# A minibinder against a CtsR family regulator

The starting design was an 82-residue helical minibinder set against a CtsR family transcriptional regulator from a Bacillota bacterium. Nothing described here was made or assayed, so all structures and binding effects are predictions.

Target sequence: MGSLSDYIESYLKLLLDNGPHDCVEVQRRELAERFRCAPSQINYVLSTRFTVERGYVVETRRGGGGYIRIYRLDEEPETSGIHMVYESVGDAIDRKAAEDLVARLVDMGVLDERDAACVRAAVFDQEDTEAPELERIIRARVLRAILMLMLTQPPTA

Starting design: DDEFSEELEDRFQDIVRYFAGGGSAADAVIAAALLVLLLRRFAKNDDDREAIRRRLQEVYDDNPRLARLYNRFESLDDDDDQ

Co-folded model of the target and the binder:
Amino acid sequence: MGSLSDYIESYLKLLLDNGPHDCVEVQRRELAERFRCAPSQINYVLSTRFTVERGYVVETRRGGGGYIRIYRLDEEPETSGIHMVYESVGDAIDRKAAEDLVARLVDMGVLDERDAACVRAAVFDQEDTEAPELERIIRARVLRAILMLMLTQPPTA
Amino acid sequence: DDEFSEELEDRFQDIVRYFAGGGSAADAVIAAALLVLLLRRFAKNDDDREAIRRRLQEVYDDNPRLARLYNRFESLDDDDDQ
């Protein structure tokens, strides 16, 4: 008999297989209710079973919807490179690492110089000399938001 | 094409609701940058651009600081004075 984590994983993969476009949206609360588990168990499954190495990206959203989105990655090179950069950002990032990461995105062809200027302006706009650790967290938050936008493929049509 | 429109609308709603409504200065910065990039990279026809522009107008009425940041970030690369 499989573990609870195995059942949650299998359910989410079934939704991905049966849904359109290699993406599924669910509310964390609905999953927890379905499996009669704590929301932290859902987070554990997402963090251990739906990783970039296994071909997934998980996005969580706050506000009106409260969704979990799971994307099954296409094996196209551009998308794969963005996922590796996304994994490298972390919860906080210093200025030099953020600069190197943006330069890497330009080198990869993910950003052109025009978009890179916008990204740099946003990432480094908040200079708060009273809270340098907050600056590191904000940089990472801005970068992750931008990378998630780019991980969602535009329609080919 | 309904899937593209739904995805674009969902991303727009997430940006505006999540970051502009959050109340912090950092949230407005994030939202403005994401809106600039959304329009540049994912609105590939006039129907998409018009839809986003219409939605931006609603946001500007409620969020003047987001509008200023958006205009600032959108203009960074279009310095035709050089």

Binder helix 2 supplied most contacts. Its Val29, Ile30, Leu34, Val36 and Leu37 lay along the target's helices, while Asp27 paired with target Arg141, and Arg40 and Arg41 with target Asp115. On binder helix 4, Arg72 paired with target Asp125 and Phe73 covered target Ala121 and Ala122. Each candidate was built from, and compared with, the baseline, the best design up to that point.

## The target's C-terminal region

The first candidate was R11M+D27S. Arg11 had grazed target Leu149, Thr152 and Gln153, and Asp27 had formed the salt bridge to target Arg141. The pair was predicted to be very harmful, and no reliable pose emerged. Losing the bridge may have contributed, but the mutations were not separated.

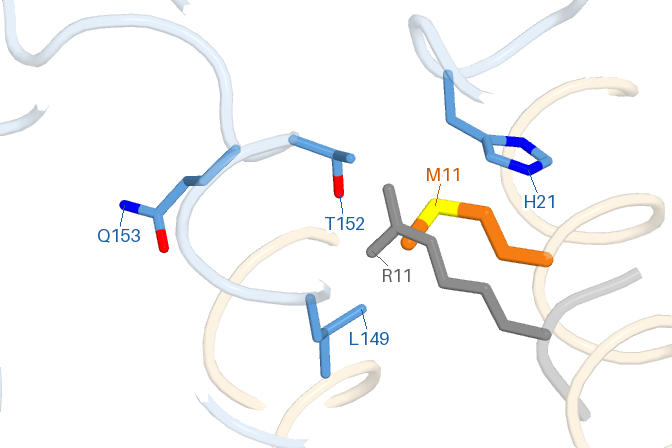
R11M beside target His21, Leu149, Thr152 and Gln153, with the old side chain gray, the new one orange and target residues blue. Throughout, dashed lines are the polar contacts of just the one model drawn; a bond that most other predictions lack is treated as absent in the text.

In E7Y+L34K, Glu7 had no persistent contact, whereas Leu34 had rested on target Ile146 and Leu149. By the model, this candidate was more likely to bind, and it became the baseline. Tyr7 reached target Pro154, and Lys34 lay against target Ala145 and Leu149 while pairing with Glu59. Lysine can pack with its carbon chain and leave its charge exposed, which may have suited this spot.

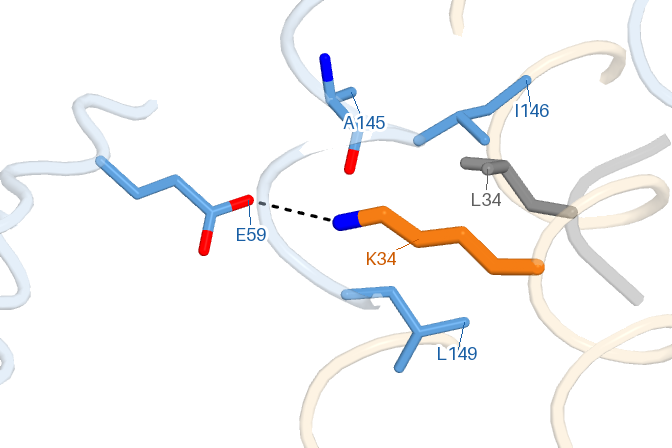
L34K with target Glu59, Ala145, Ile146 and Leu149.

Y7T+R65L replaced the tyrosine on target Pro154 and an arginine that only brushed target Gln126. Binding became far less likely, by the model, with no dependable placement of the binder. The modest contacts of the old residues did not explain so large an effect.

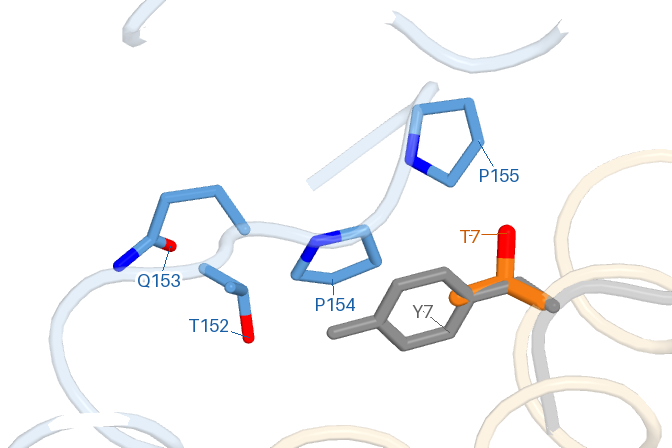
Y7T laid onto the earlier pose, near target Thr152, Gln153, Pro154 and Pro155.

## Helix 1 along the target's strands and tail

D14Q+Y18D altered the middle of helix 1. Asp14 had paired with target Arg69 but sat near the like-charged Glu25; Tyr18 had touched target Arg61 and hydrogen-bonded to Arg141. The change was predicted to be helpful and was carried forward. Asp18 took over the bridge to target Arg69 and bonded to Tyr67, though it lay near Glu59. Gln14 packed against target Arg69 and bonded to Tyr71. Moving the acid plausibly eased repulsion from target Glu25 while preserving the charge pair.

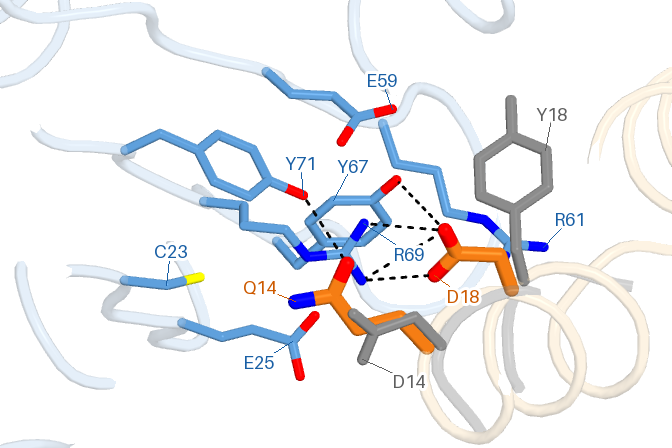
D14Q+Y18D among target Glu25, Glu59, Arg61, Tyr67, Arg69 and Tyr71.

Next came Y7D+D10A. Tyr7 by then bonded to target Thr152 and lay along Gln153 to Pro155, and Asp10 touched target His21. The model rated the result more likely to bind, making it the new baseline. Ala10 stayed on target His21, Asp7 hardly reached Pro154, and binder Phe4 left that proline. Binder Arg11, however, gained a hydrogen bond to the target Thr152 backbone. That bond, or alanine's preference for helices, may have outweighed the lost packing.

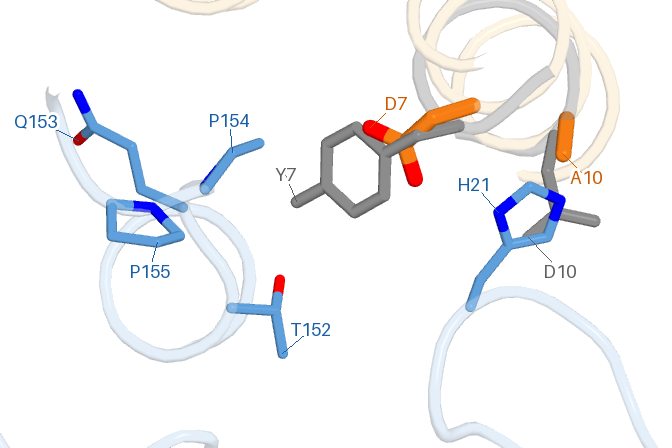
Y7D+D10A beside target His21 and Thr152 to Pro155.

## Around the target helix from Arg114 to Asp125

V29R+F73Y changed a valine lying on target Ala122 and Asp125, and a phenylalanine covering target Cys118, Ala121 and Ala122. It was predicted to be harmless but no help, so the baseline stood. Arg29 bonded to the target backbone at Ala122, Val123 and Asp125, and Tyr73 to Asp125. The new hydrogen bonds may only have repaid the cost of taking polar groups out of water.

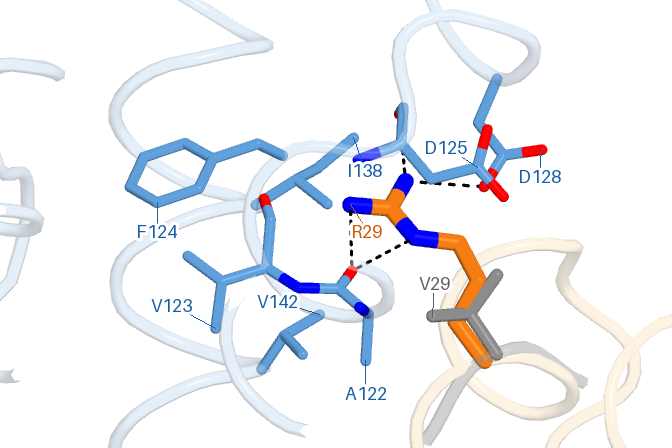
V29R with target Ala122, Val123, Asp125 and Asp128.

In D7S+D77W, Asp7 had been skimming target Pro154, and Asp77, in the loop after helix 4, had leaned on target Arg114. This candidate was much less likely to bind, by the model. Ser7 touched target Pro155, and Trp77 spread over target Arg114 and Asp115. Binder Arg40 lost its bond to the target Arg114 backbone, and binder Leu37 left target Cys118, suggesting that the bulky ring disturbed its neighbors.

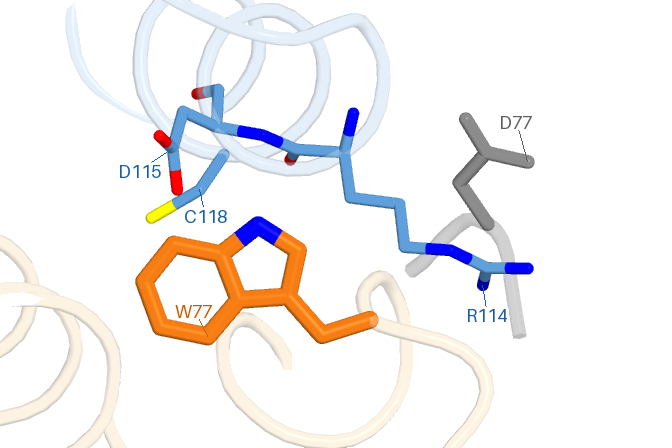
D77W near target Arg114, Asp115 and Cys118, with the old binder laid onto the new pose.

L76A+D80A trimmed two loop residues: Leu76 had touched target Ala117, and Asp80 had no lasting partner. The predicted effect was neutral, and neither mutation was kept. Ala76 still reached target Ala117, so a small side chain seemed sufficient, while Ala80 stayed clear of the target.

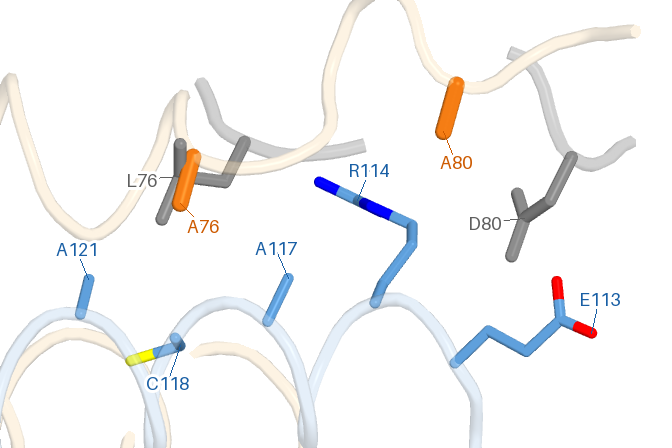
L76A+D80A, shown with target Arg114, Ala117, Cys118 and Ala121.

## The face formed by helices 1 and 2

D18Q+K34A removed the acid paired with target Arg69 and the lysine lying across target Ala145 and Leu149. The model predicted severe harm. Gln18 had no stable contact, and Ala34 scarcely reached target Leu149. Binder Gln14, Phe42 and Leu76 also lost their contacts with target Tyr71, Leu149 and Ala117, respectively. Losing a charge pair and a packing side chain together probably loosened the whole face.

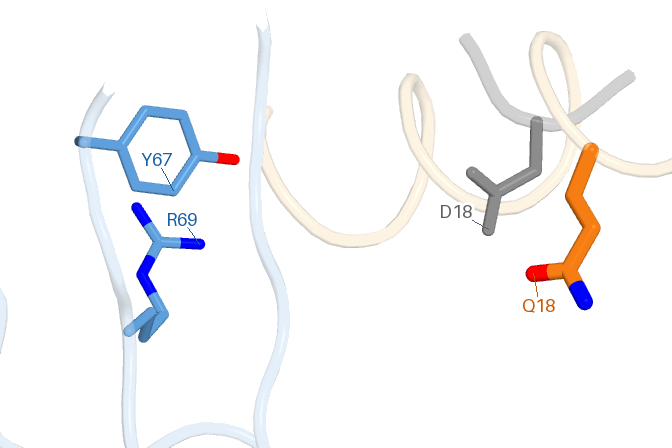
D18Q beside target Tyr67 and Arg69.

R11Y+F42Y put tyrosines in place of Arg11, which bonded to the side chain and backbone of target Thr152, and Phe42, which sat on target Leu149, Gln153 and Pro154. The candidate was less likely to bind, by the model. Tyr11 kept the backbone bond and touched target Gln153, but Tyr42 disengaged. Binder Arg41 also lost its links to target Val110 and Asp115. The added hydroxyl at 42 may have fitted poorly in a largely nonpolar niche.

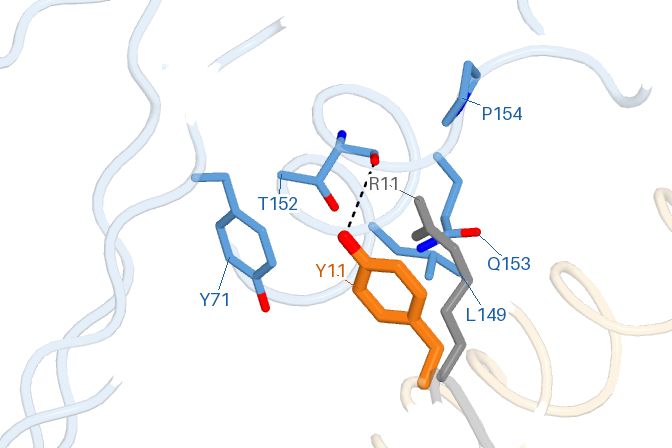
R11Y with target Tyr71, Leu149, Thr152, Gln153 and Pro154.

R11E+F42I changed the same residues, reversing the charge beside target Thr152 and removing the ring from target Leu149. It was predicted to be strongly harmful, and the binder found no convincing position. Glutamate cannot donate hydrogen bonds as arginine does, and isoleucine is shorter than phenylalanine; either could have mattered.

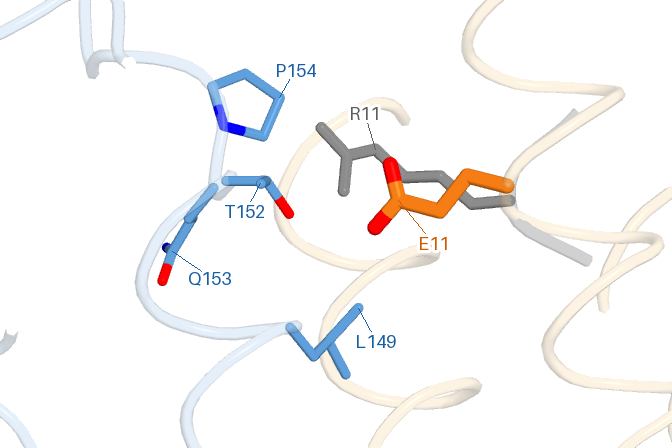
R11E laid onto the earlier pose, near target Leu149, Thr152, Gln153 and Pro154.

## Near target Asp115 and the flanking helices

In R40W+F73A, Arg40 had paired with target Asp115 and bonded to the Arg114 backbone, and Phe73 had covered target Cys118, Ala121 and Ala122. The model made binding far less likely and gave no trustworthy pose. The candidate had probably sacrificed both a charged anchor and a nonpolar cover on the same target helix.

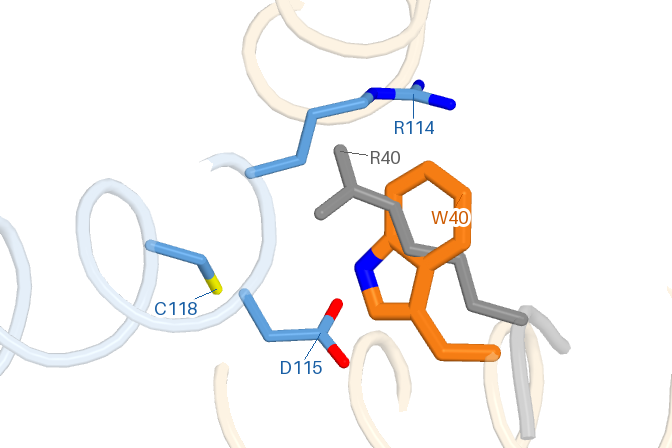
R40W laid onto the earlier pose, beside target Arg114, Asp115 and Cys118.

R41Y+L69I replaced an arginine that paired with target Asp115, bonded to Gln153 and the Val110 backbone, and lay on Met150. Leu69 had only grazed target Asp125. The prediction was for substantial harm. Tyr41 bonded to target Asp115 and stayed on Met150, but could not form a salt bridge, while Ile69 made no regular contact. Binder Leu37 and Arg40 lost contacts too, so Arg41 may have helped seat this end of helix 2.

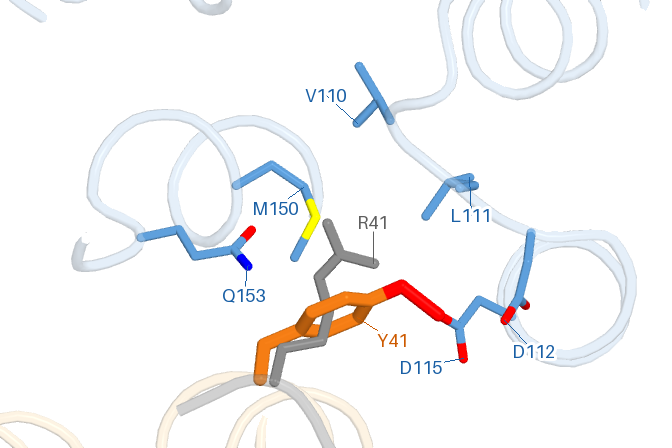
R41Y among target Val110, Asp115, Met150 and Gln153.

E6K+L76V involved Glu6, at the fringe of target His21, and Leu76, on target Ala117. By the model, binding was about as likely as before, and the baseline was retained. Both new residues kept the old contacts, as might be expected at tolerant edge positions.

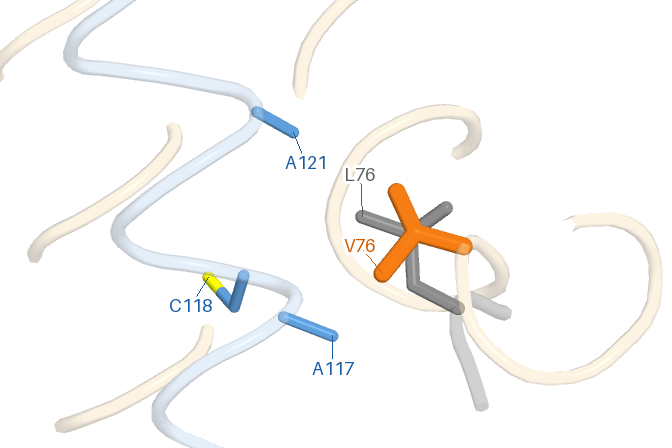
L76V with target Ala117, Cys118 and Ala121.

K34Y+R40Q exchanged the lysine on target Ala145 and Leu149 and the arginine linked to target Arg114 and Asp115. These mutations were predicted to be highly harmful, leaving the pose unresolved. Glutamine, like tryptophan earlier, lacked the charge to pair with target Asp115, and a rigid ring at 34 may have fitted worse than a flexible chain.

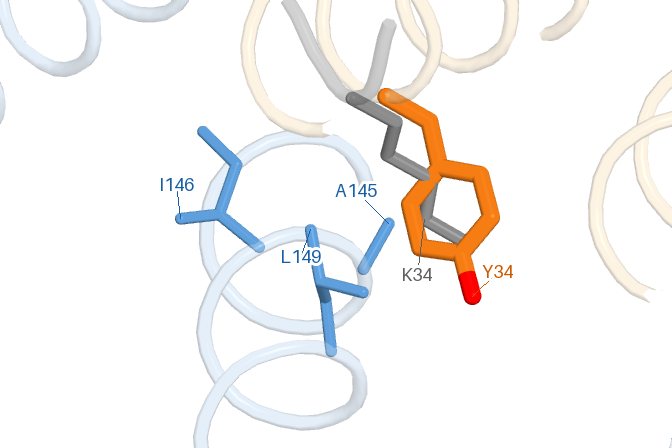
K34Y laid beside target Ala145, Ile146 and Leu149.

R41K+F73L made conservative changes to the arginine linking target Val110, Asp115, Met150 and Gln153, and to the ring over target Cys118, Ala121 and Ala122. The result was less likely to bind, by the model. Lys41 kept the salt bridge and packing but not the bonds to target Val110 and Gln153. Leu73 no longer reached target Ala122, and binder Leu37 left target Cys118. Arginine's branched head and phenylalanine's breadth may both have counted.

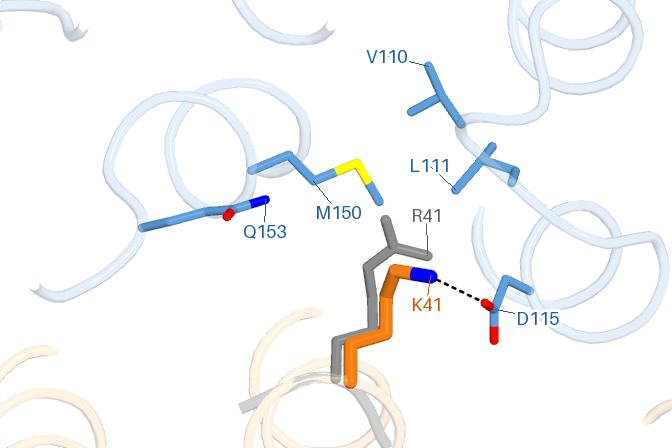
R41K among target Val110, Asp115, Met150 and Gln153.

## The whole interface

The best design came from E7Y+L34K, D14Q+Y18D and Y7D+D10A, leaving aspartate at position 7. It was predicted to be far more likely to bind than the start, with a confidently modelled interface.

Final design: DDEFSEDLEARFQQIVRDFAGGGSAADAVIAAAKLVLLLRRFAKNDDDREAIRRRLQEVYDDNPRLARLYNRFESLDDDDDQ

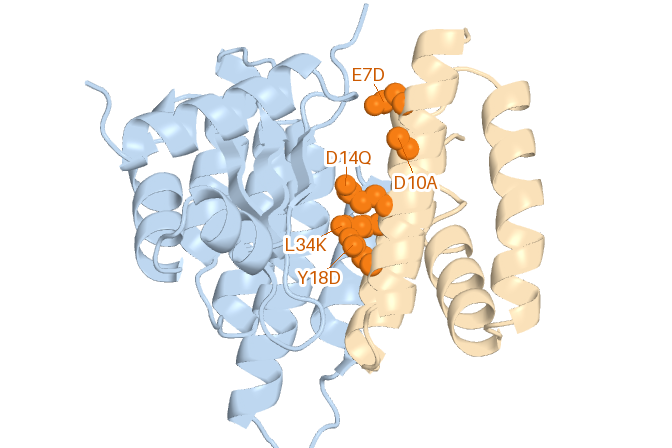
The final complex, with the target pale blue, the binder pale orange and side chains that differ from the start as orange spheres.

Because mutations came in pairs, preferences at single positions remain inferences. The predictions favored a nonpolar stripe on binder helix 2, including Ile30, Ala33, Val36 and Leu37, against the target's helices. Beside it they favored phenylalanine at 42, a long flexible side chain such as lysine at 34, and an aromatic ring at 73.

Around that core, they favored arginines at binder positions 40 and 41 for target Asp115 and at 11 for target Thr152. Binder Asp27 and Arg72 retained their pairings with target Arg141 and Asp125. Facing the target's strands, the preferred arrangement was a neutral glutamine at 14 and an acid at 18 for target Arg69.

Binder positions 6, 29, 76 and 80 tolerated the changes tried, without predicted gain. The predictions argued against replacing Arg11, Arg40 or Arg41, removing the acids at 18 or 27, shrinking the side chains at 34 or 73, and placing a bulky ring at 77 beside target Arg114.